Substitutions in a nanobody against an SCP2 domain-containing protein

The target is an SCP2 domain-containing protein from unclassified Acidobacteriota.

Target sequence: MEAIFKGLCKRFNKGNVKAERTYYFSLGDDEKWVVKLTKEKCTVKKGKTEDADCFFKGSGEMFLEVWNGRHQLGPADFLTGSVKSNNPMLLKDFVAAFRKDKA

Starting nanobody, numbered sequentially rather than by an antibody scheme: QVQLVESGGGLVQAGGSLRLSCAASGFTSSASLMAWFRRAPGKEREFVAYIFTNPGFTEYTDSVKGRFTISRDHAKNTVSLQMNSLRPEDTAVYYCAKVDLSVDEFYRYWGQGTRVTVSA

Computed backbone of the complex, before any changes:
């Protein structure tokens, strides 16, 4: 988890974000990350925020499955509580804003 | 007291339309999703549709796609299900559900249900 977030901004595709967005990822007790995206900038810090446009709460394993495109979020994830978010559309935008290098 | 109250059920001929409504009270969180489920006679409760905080994000079970539309009036804390081109197999008790999106807890609430009967 930490390795993905520490390297995240190197993968950022400038121009793919249409508006300023703040994302909050709660992936475990010590795995909380705030990512801010603008058209030109990406910043990442460890910690919490109450001012996110979009939050994701779930296991680190679930995050990885979504991040790598192996799992698409749907009704079962939200209705069972295995994933919590206020804006699944913004989660899709987040994943699309970064390169995932597959050799 | 958390309450969900459904209304708008009734008897309708096949091909007709009904609009269900669900009023939610006693909730304080704005981060939630609302859903419709249904239970046909002798069957288990099944998912019909949900709507997330933004009206543009909805999902439907395959058998109702293109016929049913879920919508939410955020200011009135209500959700509606517009049911068009109704078929006899849509006959069921329809339940409203709400899931509060708390980071620390998962809560799912159910209404009492409203009966929809679609006659041939």
């Amino acid at each position: 988890m930490e390795a993905i977030f520490k390297g995240l901004c190197k993968r950022f595709n400038k121009g793919n974000v249409k508006a300023e967005r703040t994302y909050y990822f709660s992936l475990g007790d010590d795995e909380k990350w705030v990512v801010k995206l603008t058209k030109e900038k990406c910043t990442v810090k460890k910690g919490k925020t109450e001012d996110a446009d979009c939050f994701f709460k779930g296991s680190g394993e679930m995050f990885l499955e979504v991040w790598n495109g192996r799992h698409q979020l749907g009704p079962a994830d939200f209705l069972t509580g295995s994933v919590k978010s206020n804006n699944p559309m913004l989660l899709k935008d987040f994943v699309a804003a970064f390169r995932k290098d597959k050799a | 007291q958390v309450q969900l109250v459904e209304s708008g059920g009734g008897l309708v001929q096949a091909g007709g339309s009904l609009r269900l409504s669900c009023a939610a009270s006693g909730f304080t969180s704005s981060a939630s999703l609302m859903a419709w489920f249904r239970r046909a006679p002798g069957k288990e409760r099944e998912f019909v549709a949900y709507i997330f905080t933004n009206p543009g994000f909805t999902e439907y079970t395959d058998s109702v796609k293109g016929r049913f539309t879920i919508s939410r009036d955020h200011a009135k804390n209500t959700v509606s299900l517009q049911m068009n081109s109704l078929r006899p197999e849509d006959t069921a008790v329809y339940y409203c559900a709400k899931v509060d999106l708390s980071v620390d807890e998962f809560y799912r609430y159910w209404g009492q249900g409203t009966r929809v009967t679609v006659s041939a």

Every structure and binding effect described here is predicted by computation, not measured.

1. Would you expect F57→L, in the binder's CDR2, to destabilise the complex? Yes, the complex is predicted to be less stable. Leucine stays hydrophobic but gives up the aromatic ring. Neither this candidate nor the starting design can be placed reliably on the target, so contacts cannot tell us why.

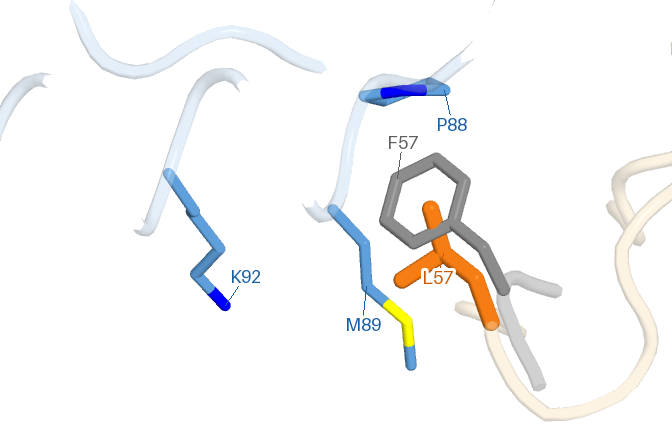
F57→L, with the old side chain gray, the new one orange, and target P88, M89 and K92 blue. The close-ups each come from a single predicted structure, whose polar contacts are dashed; the text goes by what most predictions agree on, which may be fewer bonds.

2. Does E105→W, in CDR3, help or harm binding? It harms predicted binding. A flexible acid becomes a bulky aromatic residue, but without a trustworthy pose the cause stays open. The starting design stands.

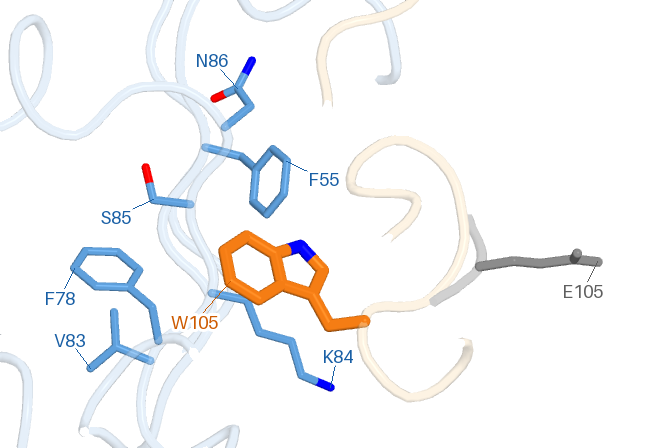
E105→W near target F55, F78 and K84, with the old binder laid onto the new pose.

3. Does F57→L/D104→G give better affinity than the best design so far? No, predicted affinity is poorer. The CDR2 leucine now comes with the loss of a negative charge in CDR3, and the pose remains uncertain. Since leucine is unfavorable alone, we cannot assign the loss to glycine.

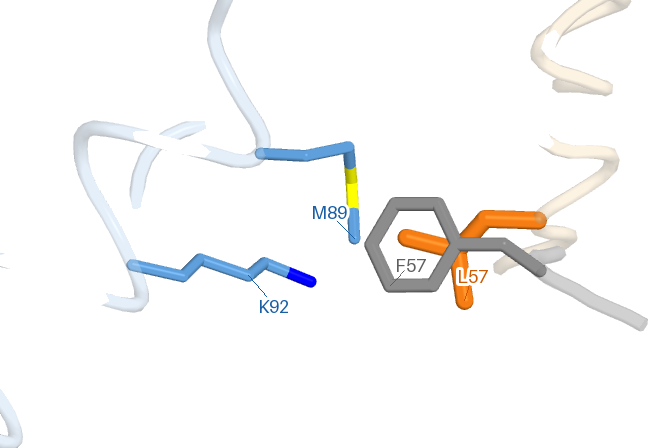
F57→L near target M89 and K92, with the old binder laid onto the new pose.

4. Is the Y50→M/F106→L candidate a stronger binder? No, it is modelled as weaker. CDR2 and CDR3 each lose an aromatic ring, and perhaps useful packing surface with it. There are no dependable contacts to confirm this, and either substitution could be responsible.

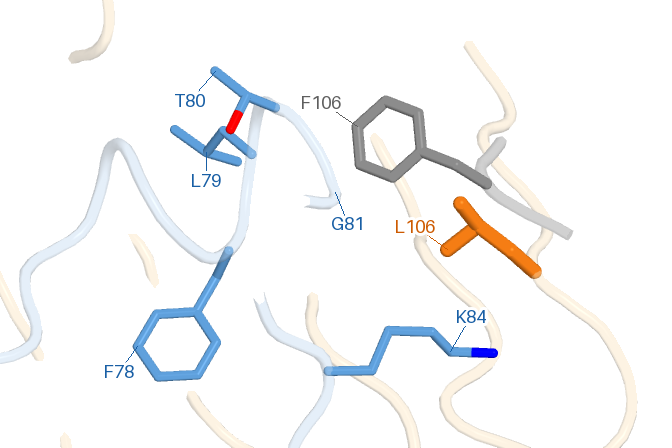
F106→L with target F78, L79, T80, G81 and K84.

5. Does the Y50→H/F57→W candidate lose affinity? Yes, affinity is predicted to fall. Both CDR2 positions stay aromatic, one smaller and more polar, the other larger. The binder still finds no clear seat on the target, which leaves the loss unexplained and the starting design in place.

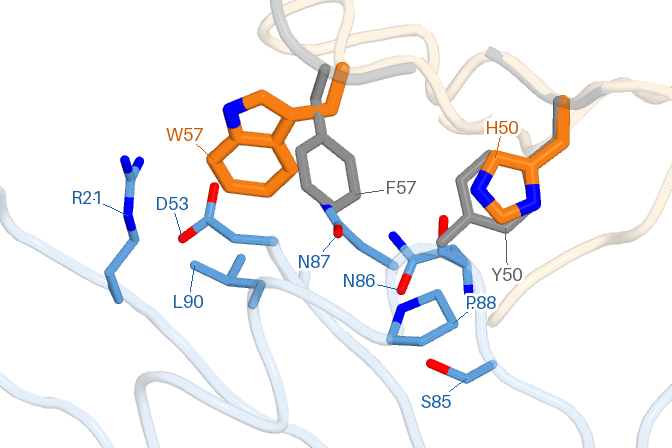
Y50→H/F57→W near target N86, N87 and P88, with the old binder laid onto the new pose.

6. Would you expect F57→Y to destabilise the complex? No, it is predicted to stabilise it. A well-defined pose appears, with binder Y57 resting against P88 and M89 in a target helix. Tyrosine keeps the ring that leucine lacks and adds a hydroxyl, so a flat face with a polar tip may suit this spot. Y57 is carried forward.

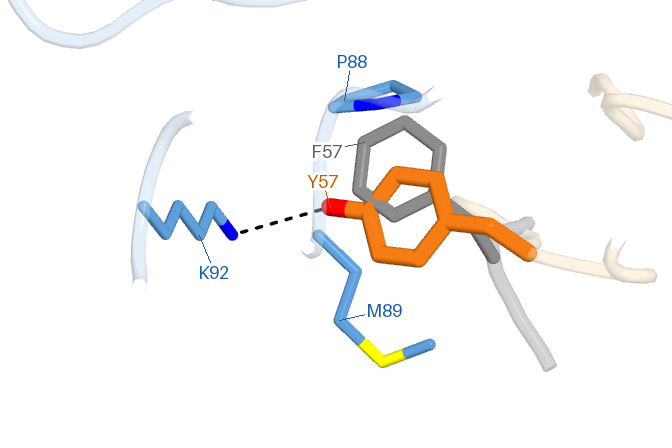
F57→Y with target P88, M89 and K92.

7. Does the same exchange elsewhere in CDR2, F52→Y, help or harm binding? It greatly harms predicted binding. Binder F52 nestles against target F78, N86 and P88, whereas with tyrosine the pose is no longer reliable. Plausibly this site has neither room nor a hydrogen-bond partner for a hydroxyl. F52 stays.

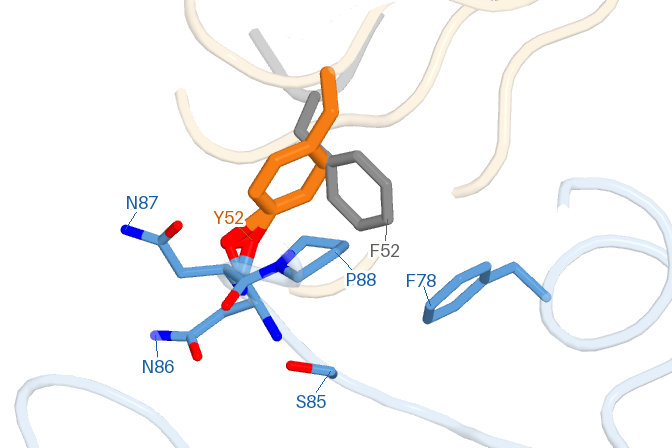
F52→Y with target F78, S85, N86, N87 and P88.

8. Does S102→I/E105→P improve on the affinity of the best design so far? No, computed affinity is far poorer. Both original CDR3 residues hydrogen-bond to target K84 through their backbones, and the candidate has no settled pose. Proline restricts the backbone and isoleucine adds bulk, so either might distort the loop. Neither is kept.

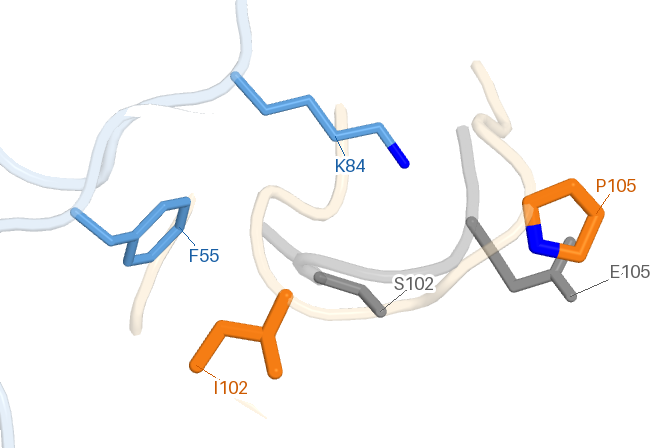
S102→I/E105→P with target F55 and K84.

9. Is the L33→I candidate, altered in CDR1, a stronger binder? Yes, it is predicted to be stronger. Leucine lies against target F78 and L79, while isoleucine only grazes them, but binder V99 now meets target L79. Moving the side chain's branch may let its neighbors fit better around this hydrophobic patch. I33 is carried forward.

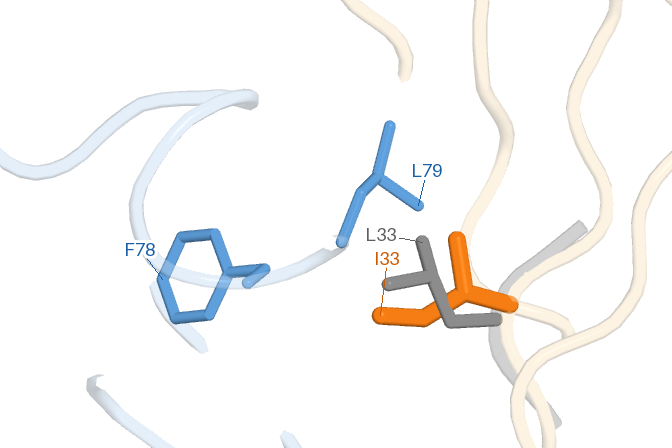
L33→I with target F78 and L79.

10. Does the P55→V/E105→S candidate lose affinity? No, it gains predicted affinity. In CDR2, valine sits against target N87 as proline does. In CDR3, serine preserves the backbone hydrogen bond to target K84, which needs no acidic side chain. These unchanged contacts do not explain the gain, and neither substitution can take sole credit. Both are kept.

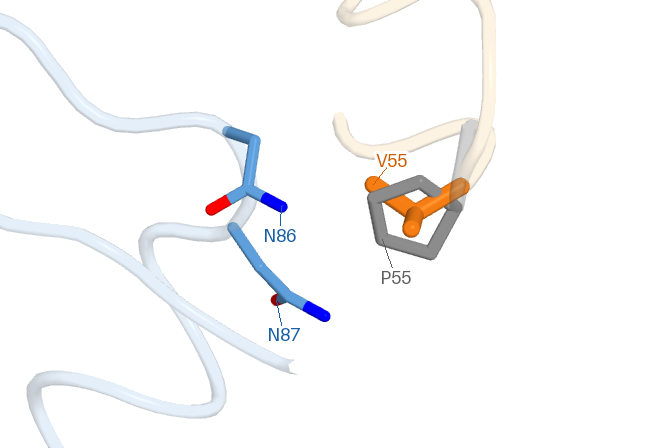
P55→V with target N86 and N87.

11. Would you expect S102→T, in CDR3, to destabilise the complex? No, the modelled complex is more stable. Threonine only brushes target F55 and K84, and binder positions 102 and 105 both lose their backbone hydrogen bonds to K84. In exchange, binder A31 and I33 settle against target N86 and L79 respectively, and binder Y57 hydrogen-bonds to target K92. The extra methyl group may work indirectly, by shifting how the binder sits. T102 is carried forward.

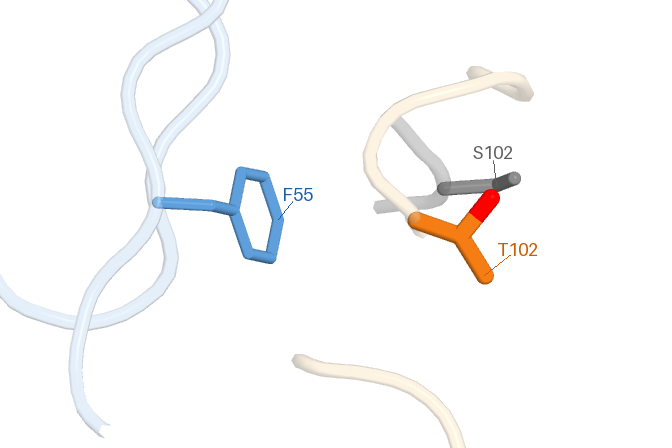
S102→T with target F55.

12. Does L101→Q, also in CDR3, help or harm binding? Neither, really: predicted binding is about the same. Leucine leans on target F55 and K84, while glutamine keeps K84 and hydrogen-bonds to the backbone of target S85. Binder A31 reaches target F55, and binder T102 and S105 form backbone bonds to K84, but the salt bridge from binder D104 to target K57 breaks. The gains and losses seem to cancel, and L101 stays.

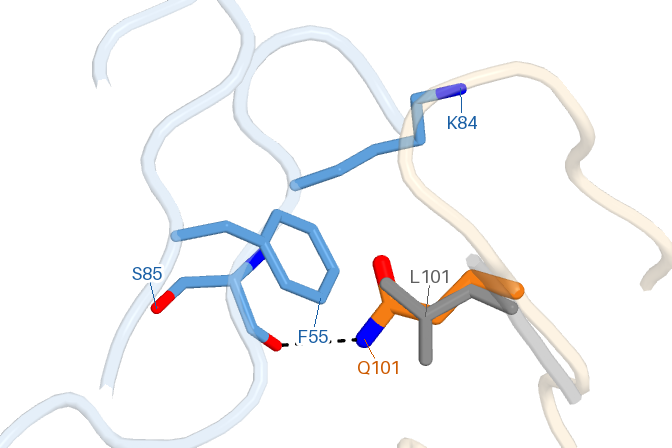
L101→Q with target F55, K84 and S85.

13. Does F52→S give better affinity than the best design so far? No, predicted affinity is far poorer. Serine removes the CDR2 ring that touches target F78, N86 and P88, and the binder's placement becomes uncertain. With tyrosine also faring badly, we can infer that this site prefers a nonpolar group of about phenylalanine's size.

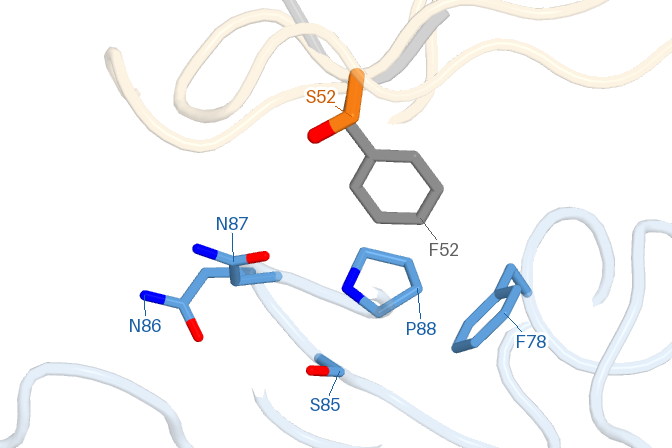
F52→S near target F78, N86 and P88, with the candidate laid onto the earlier design's pose.

14. Is the L101→R/F106→W candidate a stronger binder? No, it is modelled as much weaker. In CDR3, arginine trades leucine's packing against target F55 and K84 for a hydrogen bond to the backbone of target S85. Tryptophan covers the same target residues as phenylalanine: L79, T80, G81 and K84. Binder N54, E59 and V103 pick up contacts, while A31 and I33 lose their hold on target N86 and L79. Lost hydrophobic packing or crowding by the larger ring could be the cause, and neither substitution is kept.

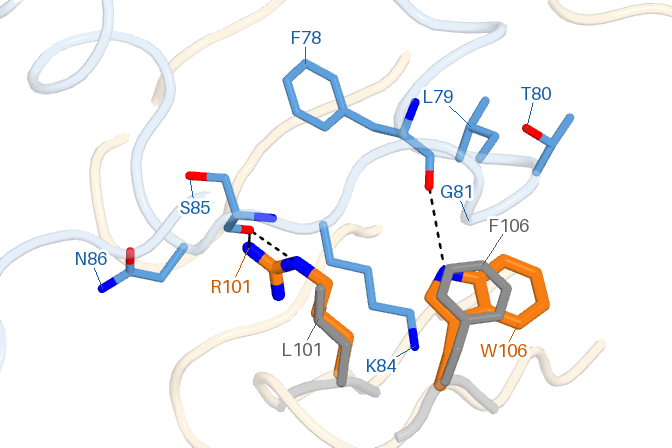
L101→R/F106→W with target F78 to G81 and K84 to N86.

15. Does the E59→R/S105→I candidate lose affinity? Yes, the predicted loss is large. Beforehand, E59 in CDR2 merely skims target L73, G74 and P75, and S105 in CDR3 hardly reaches target K84. Yet reversing one charge and adding a branched hydrophobic group leaves no dependable pose. Such light contacts do not account for the drop, and the best design so far stands.

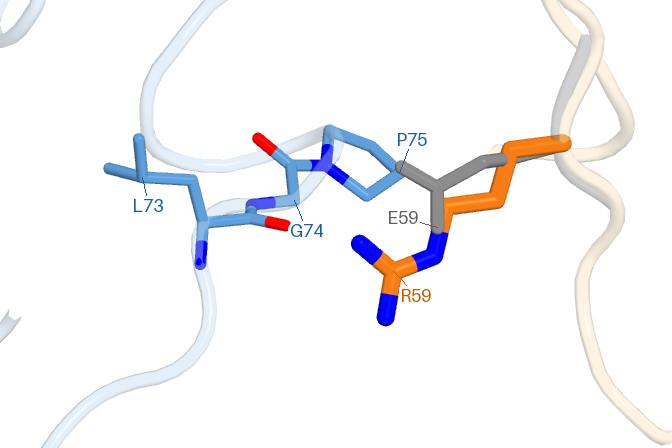
E59→R near target L73, G74 and P75, with the candidate laid onto the earlier design's pose.

16. Would you expect F106→S to destabilise the complex? Yes, it is predicted to destabilise it severely. The CDR3 phenylalanine spans target L79, T80, G81 and K84, whereas serine makes no lasting contact. Binder A31, I33 and L101 also lose packing, and new contacts from N54, E59 and S105 apparently cannot compensate. The ring probably anchors CDR3, and F106 stays.

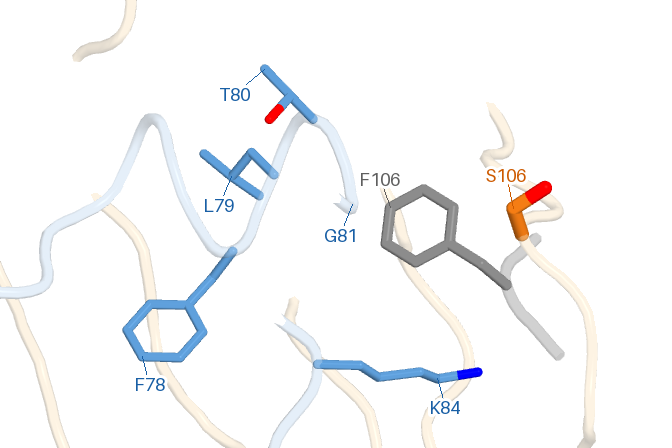
F106→S with target F78, L79, T80, G81 and K84.

The best design overall is candidate 11, which carries L33→I/P55→V/F57→Y/S102→T/E105→S. It has a confidently modelled interface and is predicted to bind far better than the starting design.

Final sequence: QVQLVESGGGLVQAGGSLRLSCAASGFTSSASIMAWFRRAPGKEREFVAYIFTNVGYTEYTDSVKGRFTISRDHAKNTVSLQMNSLRPEDTAVYYCAKVDLTVDSFYRYWGQGTRVTVSA

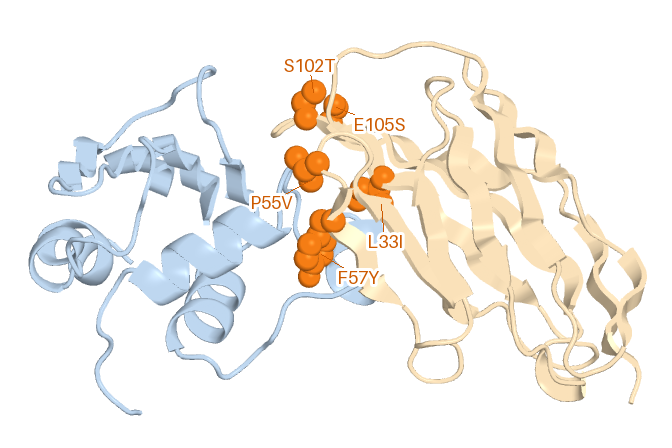
The whole final complex, with the target pale blue, the binder pale orange and the side chains that differ from the start as orange spheres.

So what does this target want from a binder? The predictions favor a hydrophobic cradle for target P75, F78 and L79, built from binder I33, A35 and Y50 with framework F37 and F47. They favor phenylalanine at binder positions 52 and 106, and tyrosine at 57, where it lies against target P88 and M89 and hydrogen-bonds to K92. In CDR3, binder L101 and V103 cover target F55, D104 pairs with target K57, and R108 hydrogen-bonds to the backbone of target L79. Threonine is preferred to serine at 102, glutamine is tolerated at 101, and V55 and S105 are favored as a pair.

The predictions argue against serine at binder position 52 or 106, tyrosine at 52 and leucine at 57. Every candidate with tryptophan, proline or isoleucine at 105 also fares worse, though only tryptophan is tested alone, and R101 with W106 is strongly disfavored as a pair. Overall, well-fitted packing appears to matter more to predicted binding than added hydrogen bonds.